# Designing a minibinder against D-alanyl-D-alanine dipeptidase

The target was D-alanyl-D-alanine dipeptidase from Eubacteriales.

Target sequence: MVNSRILDNPIPNMDLPEKWTENGFILSKLVLIDENMGFIIDLQYPKMNFKNTFNKCLVREELLERLKIAQSFLPEGYRFKIYDAWRPIKLQEELYEVYSSLLIEKYNLNALSDSEKEKILSGFISPPVHERDNPPVHTTGGAIDLTIVDPDGNELNMGTAFDEFSDKTHTAYFENTDEIDIKLNRRMLYNSMIKAGFTNLPTEWWHYDYGDKFWAYYNKSKTLYRGVFTKEELNL

Starting binder: VRLTPEEAREYREVLRRAIRVIRRSKRQSPIDREVIRKMRRLLRMIDRGEEISPFEYAILRIVAIQGPHYHMVKHLFGQLD

Backbone model:
């Protein structure tokens, strides 16, 4: 049965999350997403030239429960494909360093002070803040990057690649365009995830949060998860 | 940084477009109004032929390259004093 209501609701143009310090941390396991659970695992960073990657898809157990519910809203045969989930803080550091270097060269920022560079770059890449109570959200197990594949296993056209730096990555970008297929594909992802209790980062159509500080901001609730920074800290 | 006449023409248009992006967002928060004020100040400096800082120049270059969009404009120009 196709749930056509997930295609009918427009994606709202949301403000970015602001600083949020209301914490109510819970004990929660990081669990492996198994391919037998009906998801496709296609972690992107291990396929790139990064040193500090992690080759397993880990999320908080509550997020996994919500993800299963979200997938149940998709049309029959459609599945989520997961690009990234929990990442160690060293990968966050590496991403920041590599992409900062690329952006500094692209925009010719070498003449600026380090402080000025950071002000610019923090709008493109989350800094690797080493604060367990205010961490990069992917270090919590509460953030997930994903897309949808059709029954033939082909990714739906979302209008940009994963991790692209452009205004078209903004989740609501295509709502006011004539790109009807892209608009509906993004609605399929957005509305299925929202209906399952996730929140979206409005600048990244692929990024969803559950229990981390972005999710807590939008829900006016307490942040549930601390950062887990290293693979040695995992309790698998 | 002293802008060439060509850069001044280009960056005035970049700023005008960026201001329109914020105004058309329908949000008009106090933060949005402050960002517009900062952009208008920079626009006046360019109109008067005044030098701009390397930081202001870099922001203009980024927005010119990427095209103005709400979140980027708000973040980058919000960093100005």
């Amino acid at each position: 049965m196709v749930n056509s209501r997930i295609l009918d609701n427009p994606i709202p143009n949301m403000d970015l999350p602001e600083k949020w310090t209301e914490n109510g941390f819970i004990l929660s396991k990081l669990v492996l997403i198994d391919e037998n659970m009906g998801f496709i695992i296609d972690l992107q960073y291990p396929k790139m030239n990064f040193k500090n990657t992690f080759n397993k898809c880990l999320v908080r157990e509550e997020l996994l429960e919500r993800l299963k519910i979200a997938q149940s809203f998709l049309p029959e045969g459609y599945r989520f494909k997961i690009y990234d989930a929990w990442r160690p803080i060293k990968l966050q550091e590496e991403l920041y360093e590599v992409y900062s270097s690329l952006l500094i060269e692209k925009y010719n920022l070498n003449a600026l002070s380090d402080s000025e560079k950071e002000k610019i770059l923090s709008g493109f890449i989350s800094p690797p803040v080493h604060e367990r109570d205010n961490p990069p959200v992917h270090t919590t197990g509460g953030a997930i990057d994903l897309t949808i594949v059709d029954p033939d296993g082909n990714e739906l056209n979302m209008g940009t690649a994963f991790d692209e730096f452009s205004d078209k990555t903004h989740t609501a970008y295509f709502e006011n365009t004539d790109e009807i297929d892209i608009k509906l594909n993004r609605r399929m992802l957005y509305n299925s995830m929202i209906k399952a209790g996730f929140t979206n980062l409005p600048t990244e159509w692929w990024h969803y949060d559950y229990g981390d500080k972005f999710w807590a901001y939008y829900n006016k609730s307490k942040t549930l998860y601390r950062g887990v920074f290293t693979k040695e800290e995992l309790n698998l | 940084v002293r802008l060439t006449p060509e850069e001044a023409r280009e960056y005035r248009e970049v700023l005008r477009r960026a201001i329109r992006v914020i105004r058309r967002s329908k949000r008009q928060s106090p933060i949005d109004r402050e960002v517009i004020r900062k952009m208008r100040r920079l626009l006046r400096m360019i109109d008067r032929g005044e030098e701009i800082s390397p930081f202001e120049y870099a922001i203009l270059r980024i927005v010119a390259i990427q095209g103005p969009h709400y979140h980027m404009v708000k973040h980058l120009f919000g960093q100005l004093d």

All structures and binding outcomes here were predicted by computation, and none was measured.

Design 1 made two mutations in the binder's third helix, F to N at position 55 and I to L at position 62. It greatly underperformed the starting binder, the initial reference, in silico. F55 had rested against the target's L112, E116, K119 and I120, and I62 against its Y107 and I120. The mutant could not be placed reliably on the target. Lost hydrophobic contact was a plausible cause, but neither mutation was isolated.

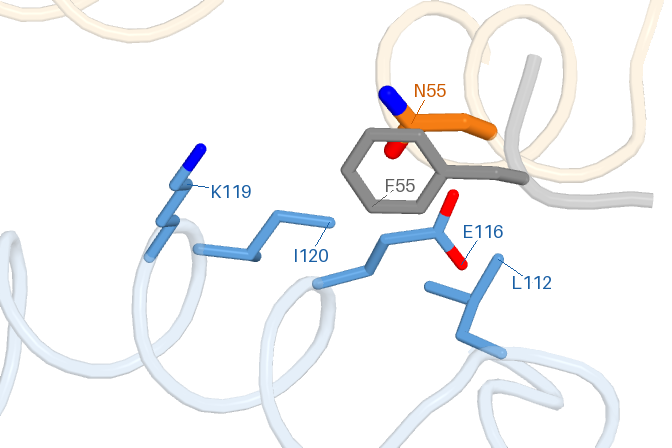
F to N at position 55, with the old side chain gray, the new one orange, and target residues L112, E116, K119 and I120 blue. The close-ups each come from a single predicted structure, whose polar contacts are dashed; some don't hold up in repeat predictions, and the text doesn't count them.

Design 2 changed M to Q at position 72, in the fourth helix. The modelled interface deteriorated. The methionine had only grazed the target's F124, and the glutamine found no lasting partner. Even at that distance, the aromatic ring may have preferred a nonpolar neighbour to an amide.

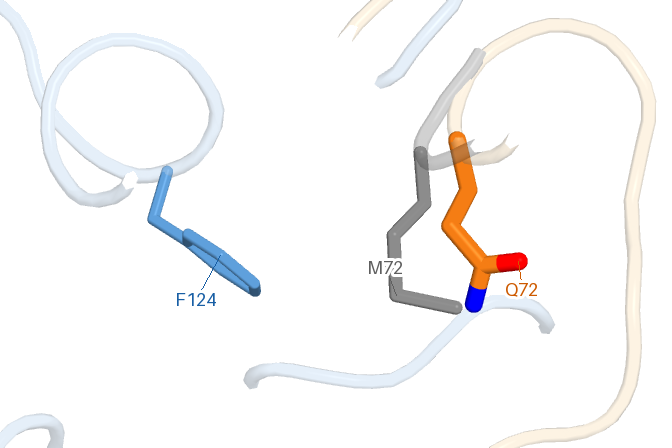
M to Q at position 72, beside target F124.

Design 3 changed H to Y at position 75, in the same helix. It outperformed the reference in silico and replaced it. Like histidine, tyrosine lay against target G123 and hydrogen-bonded to the backbone of K119 and G123. The gains came nearby: binder H71 met target P202, and binder M72 settled against target F124, although binder R27 lost its packing with target D15. The larger ring perhaps seated the helix better.

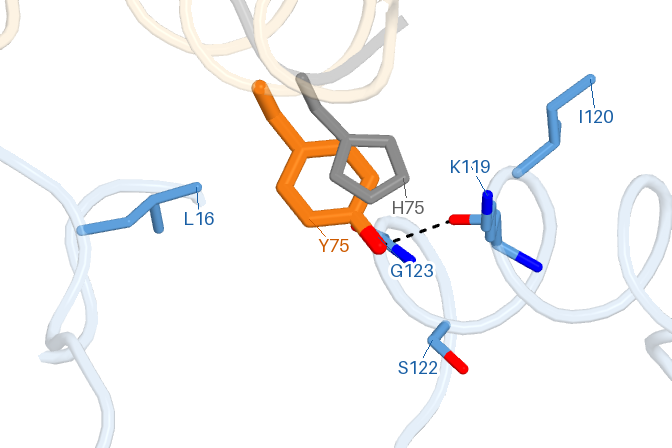
H to Y at position 75, with target L16, K119, I120, S122 and G123.

Design 4 changed I to R at position 31, in the second helix, and was much less likely to bind, by the model. Isoleucine had brushed target E18, and arginine formed a salt bridge with it, while binder H71 lost its hydrogen bond to target N13. Exposed salt bridges often contribute little, but these contacts did not explain so large a drop.

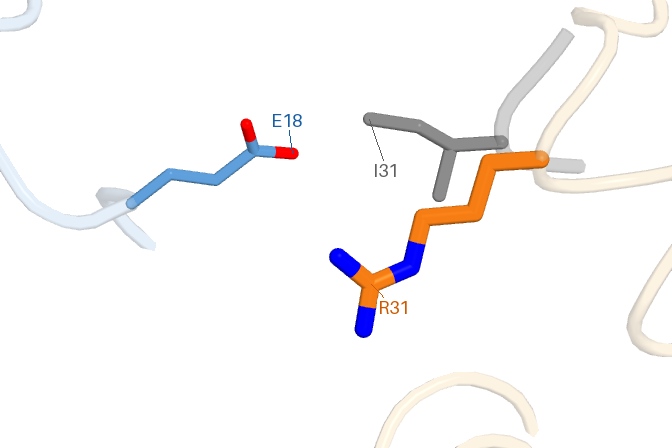
I to R at position 31, near target E18.

Design 5 changed H to P at position 71, in the fourth helix. The modelled interface improved, and P71 joined Y75 in the reference. Proline gave up histidine's hydrogen bonds to target N13 and M14 and its contact with L16, but kept P202 and T203 and added H170. Binder Q66 and M72 reached target D167 and G123, respectively, while binder Y75 lost its hydrogen bond to G123. A compact, rigid ring may have suited the start of this helix.

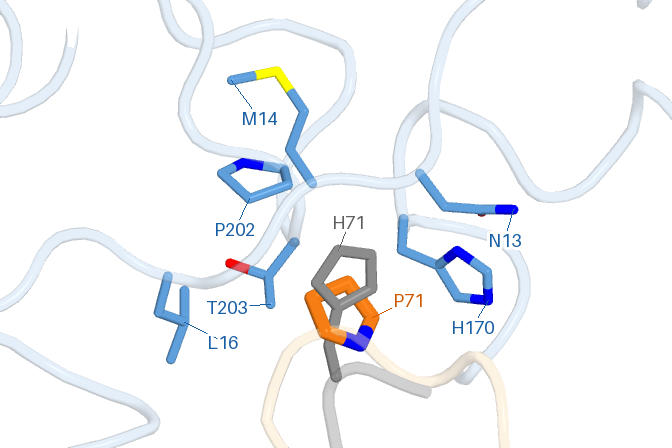
H to P at position 71, among target N13, M14, L16, H170, P202 and T203.

Design 6 changed K to D at position 74, further along that helix. Predicted binding was essentially unchanged, so the reference stood. A salt bridge to target D15 became a close approach of like charges. Binder Y70 gained a backbone hydrogen bond to target H170, and binder L76 left target I120. Either the salt bridge mattered little or its loss was offset.

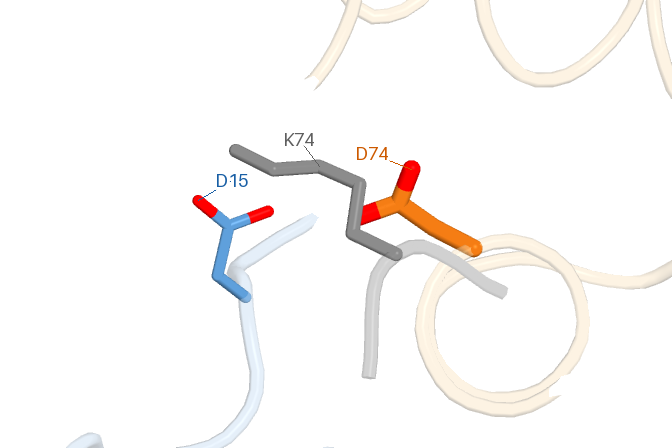
K to D at position 74, next to target D15.

Design 7 combined I to V at position 62, in the third helix, with H to Q at position 69, in the following loop. The pair was expected to help, and both entered the reference. Valine kept target Y107 and traded I120 for F124, while binder I59 took up the I120 contact. Histidine had only skimmed target N13, whereas glutamine lay against D167 and Y173. Binder Q66 also gained a hydrogen bond to the backbone of target S166. Neither mutation could be credited alone.

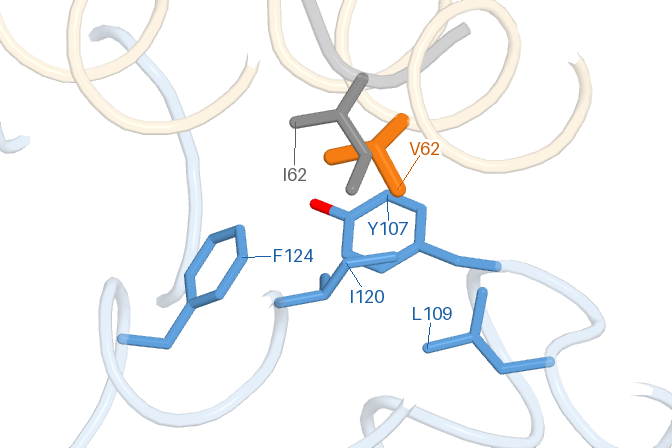
I to V at position 62, with target Y107, L109, I120 and F124.

Design 8 changed Q to T at position 69 and underperformed in silico. The binder adopted a different pose, with threonine hydrogen-bonded to the backbone of target K47 in place of glutamine's contacts with D167 and Y173. The short, branched side chain may have been unable to reach the original partners.

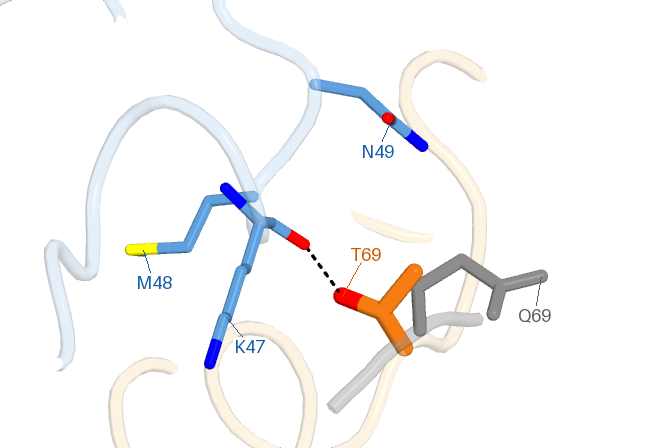
Q to T at position 69, with the old binder laid onto the new pose near target K47, M48 and N49.

Design 9 paired Q to L at position 66, in the third helix, with Q to M at position 79, in the fourth. The modelled interface deteriorated sharply. Q66 had hydrogen-bonded to target Y107, H170 and the S166 backbone, and Q79 had leaned on target K119. In a shifted pose, leucine met target M48 and methionine target K106. Leucine's side chain cannot form hydrogen bonds, a likely problem, though the mutations were not separated.

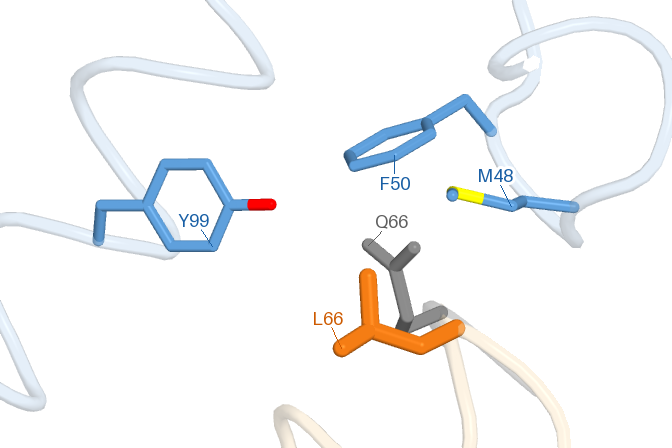
Q to L at position 66, with the old binder overlaid on the new pose beside target M48, F50 and Y99.

Design 10 changed R to K at position 27, in a loop. It performed about as well as the reference in silico and was not kept. Arginine's salt bridge to target D15 vanished, and lysine held no consistent contact. Binder D32 came near the like-charged D15, while binder Q69 gained target H170. This salt bridge also appeared dispensable.

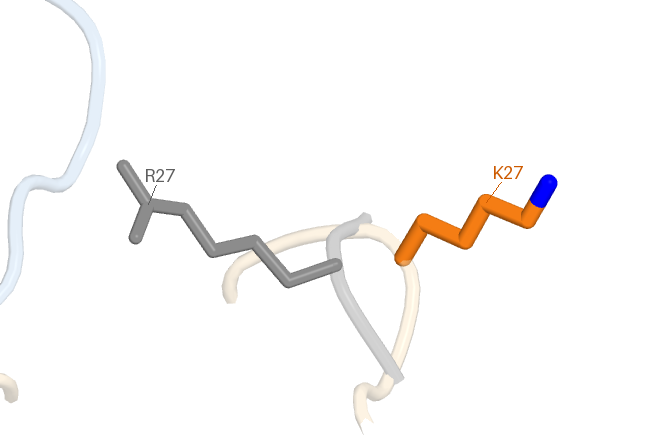
R to K at position 27, with the old binder laid onto the new pose and no target residue close enough to draw.

Design 11 changed L to A at position 76, in the fourth helix, which was expected to hurt. Leucine had pressed against target I120, and alanine made no stable contact. Binder R27 and Y75 gained hydrogen bonds to the target backbone at N13 and G123, respectively, but these apparently did not make up for the missing hydrophobic bulk.

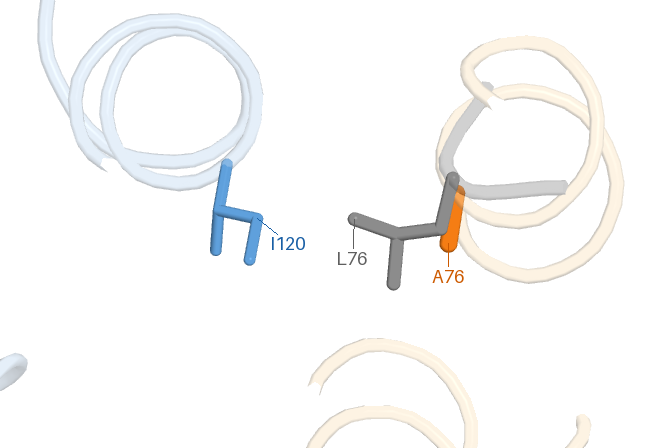
L to A at position 76, beside target I120.

Design 12 joined I to F at position 65, in the third helix, with P to H at position 71. By the model, binding became far less likely. I65 had touched target Y107, and P71 had nestled among target D15, L16, P202 and T203. No dependable pose emerged for the mutant. Undoing the earlier proline gain probably contributed, but the effect of the bulkier phenylalanine remained unknown.

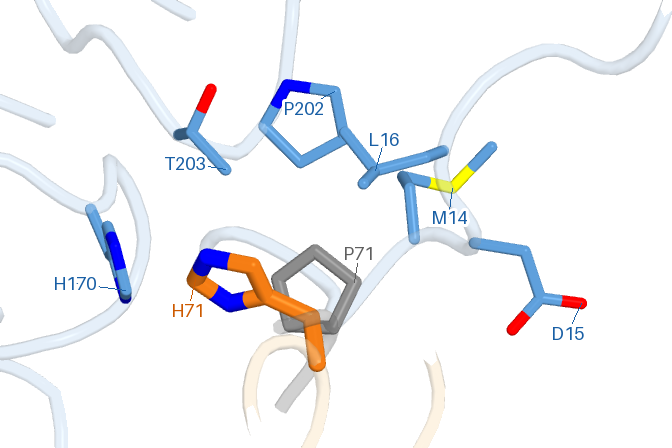
P to H at position 71, with target M14, D15, L16, H170, P202 and T203.

Design 13 changed P to I at position 54 and R to L at position 61, both in the third helix. It underperformed the reference in silico. Isoleucine contacted target A111 and L112, where proline had scarcely reached L112. Leucine, however, only grazed target Y107 and N108, whose backbones arginine had hydrogen-bonded. That loss may have outweighed the new packing, although neither mutation was tested alone.

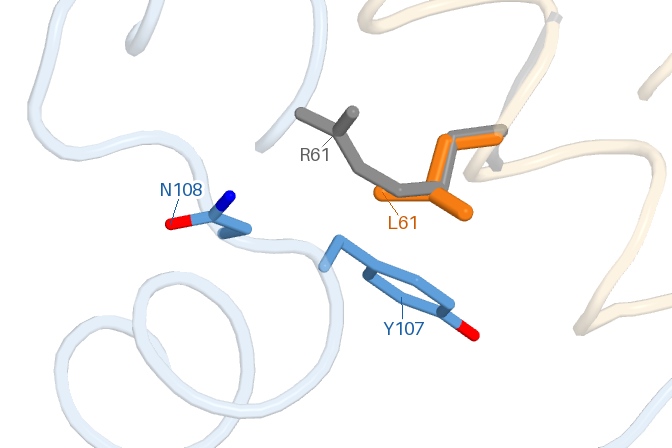
R to L at position 61, near target Y107 and N108.

Design 14 changed Y to H at position 75, restoring the starting residue. This was expected to hurt greatly. Tyrosine had contacted target L16 and G123 and hydrogen-bonded to the K119 backbone. With histidine the binder docked differently, placing that residue by target M48, Y99 and D163. As in design 3, the larger ring seemed to help seat the fourth helix.

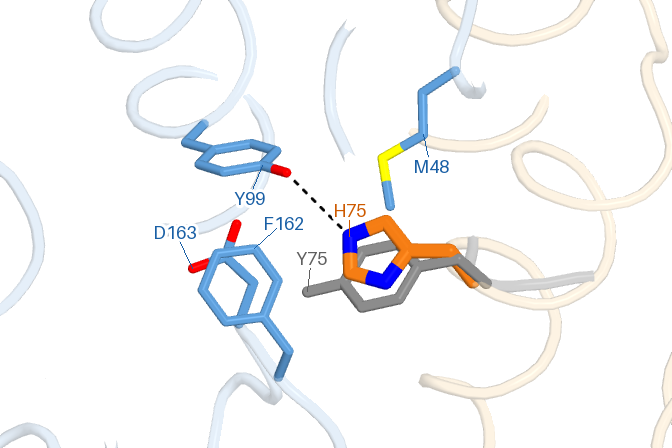
Y to H at position 75, with the old binder superimposed on the new pose near target M48, Y99, F162 and D163.

Design 15 combined Q to N at position 69 with Q to H at position 79. The modelled interface deteriorated severely. Histidine kept the contact with target K119, while the shorter asparagine kept target D167 but exchanged Y173 for H170. Binder Q66 lost its hydrogen bond to target S166, and binder P71 left target D15. These losses suggested a disturbance around the loop, but the pair alone could not settle the cause.

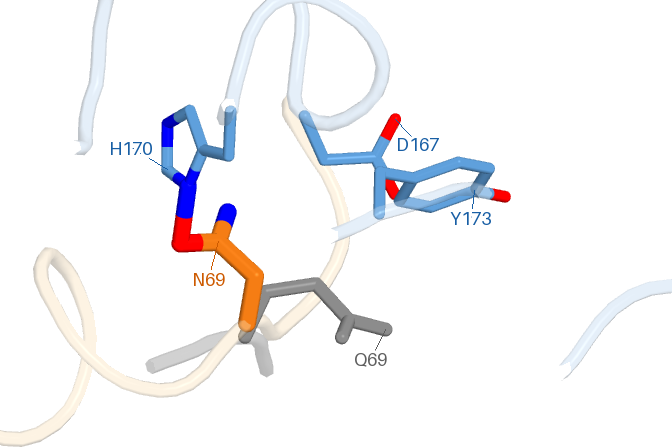
Q to N at position 69, with target D167, H170 and Y173.

Design 16 changed G to M at position 67, in the same loop, leaving the binder less likely to bind, by the model. Both residues made only marginal contact with target D167. However, binder Q66 again lost its bond to target S166, and binder P71 lost target T203. Glycine may have allowed a backbone turn that positioned those neighbours.

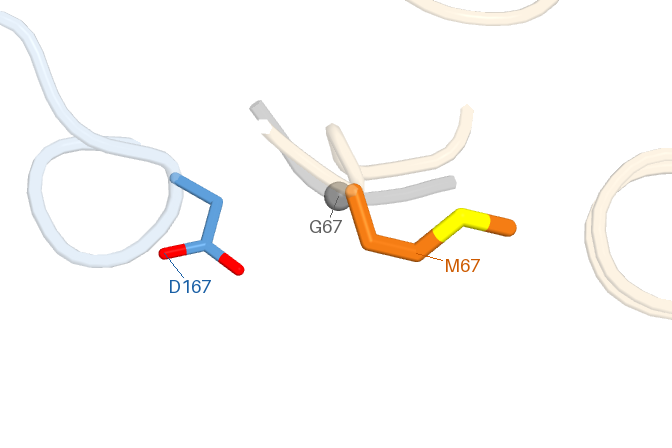
G to M at position 67, beside target D167.

Design 17 changed Q to H at position 79 alone. The modelled interface held roughly steady, and the reference stayed. Histidine rested on target K119 as glutamine had. Binder S25 gained contact with target N13 and binder K26 a salt bridge to target D15, while binder I59 lost target I120. This pointed to N69, alone or in combination with H79, as the problem in design 15.

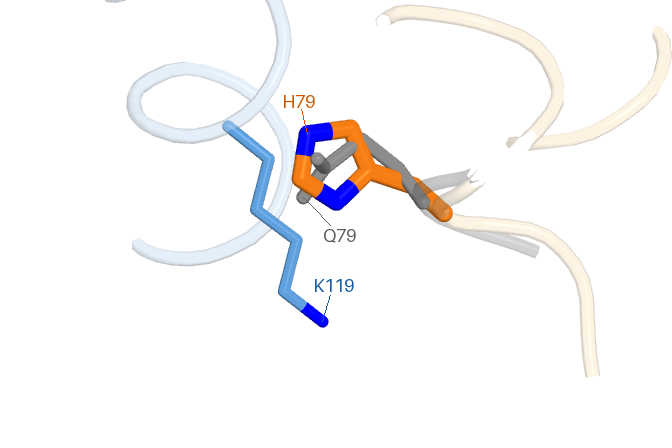
Q to H at position 79, next to target K119.

The best overall was design 7, which far outperformed the start in silico and had a confidently predicted interface. It carried I to V at position 62, H to Q at position 69, H to P at position 71 and H to Y at position 75.

Final binder: VRLTPEEAREYREVLRRAIRVIRRSKRQSPIDREVIRKMRRLLRMIDRGEEISPFEYAILRVVAIQGPQYPMVKYLFGQLD

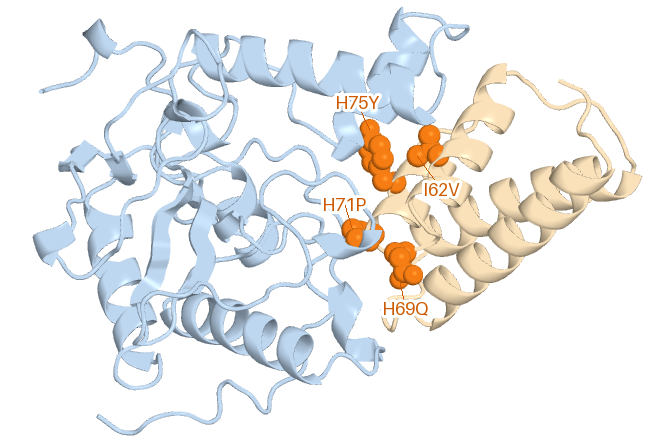
The final complex, with the target pale blue, the binder pale orange and the side chains that differ from the start as orange spheres.

The predictions favored a binder that engaged this target through its third and fourth helices and the loop between them. Nonpolar side chains at binder positions 55, 59, 62, 65, 72 and 76 covered the target's Y107, I120 and F124. Single mutations supported methionine at 72 and leucine at 76, along with a rigid proline at 71 against target P202 and T203, and tyrosine's large ring at 75 over target G123.

On the polar side, the predictions favored glutamine at binder position 69, long enough to reach target D167 and Y173, with glycine at 67. Binder R61 and Q66 supplied hydrogen bonds around target Y107, though their importance, like that of F55, was inferred from paired mutations. Position 79 tolerated histidine, and the salt bridges from positions 27 and 74 to target D15 were individually expendable. The predictions argued against shrinking the hydrophobic contacts to alanine or making them polar, shortening residue 69, replacing the hydrogen-bonding side chains at 61 or 66 with leucine, and placing arginine at 31 despite its new salt bridge.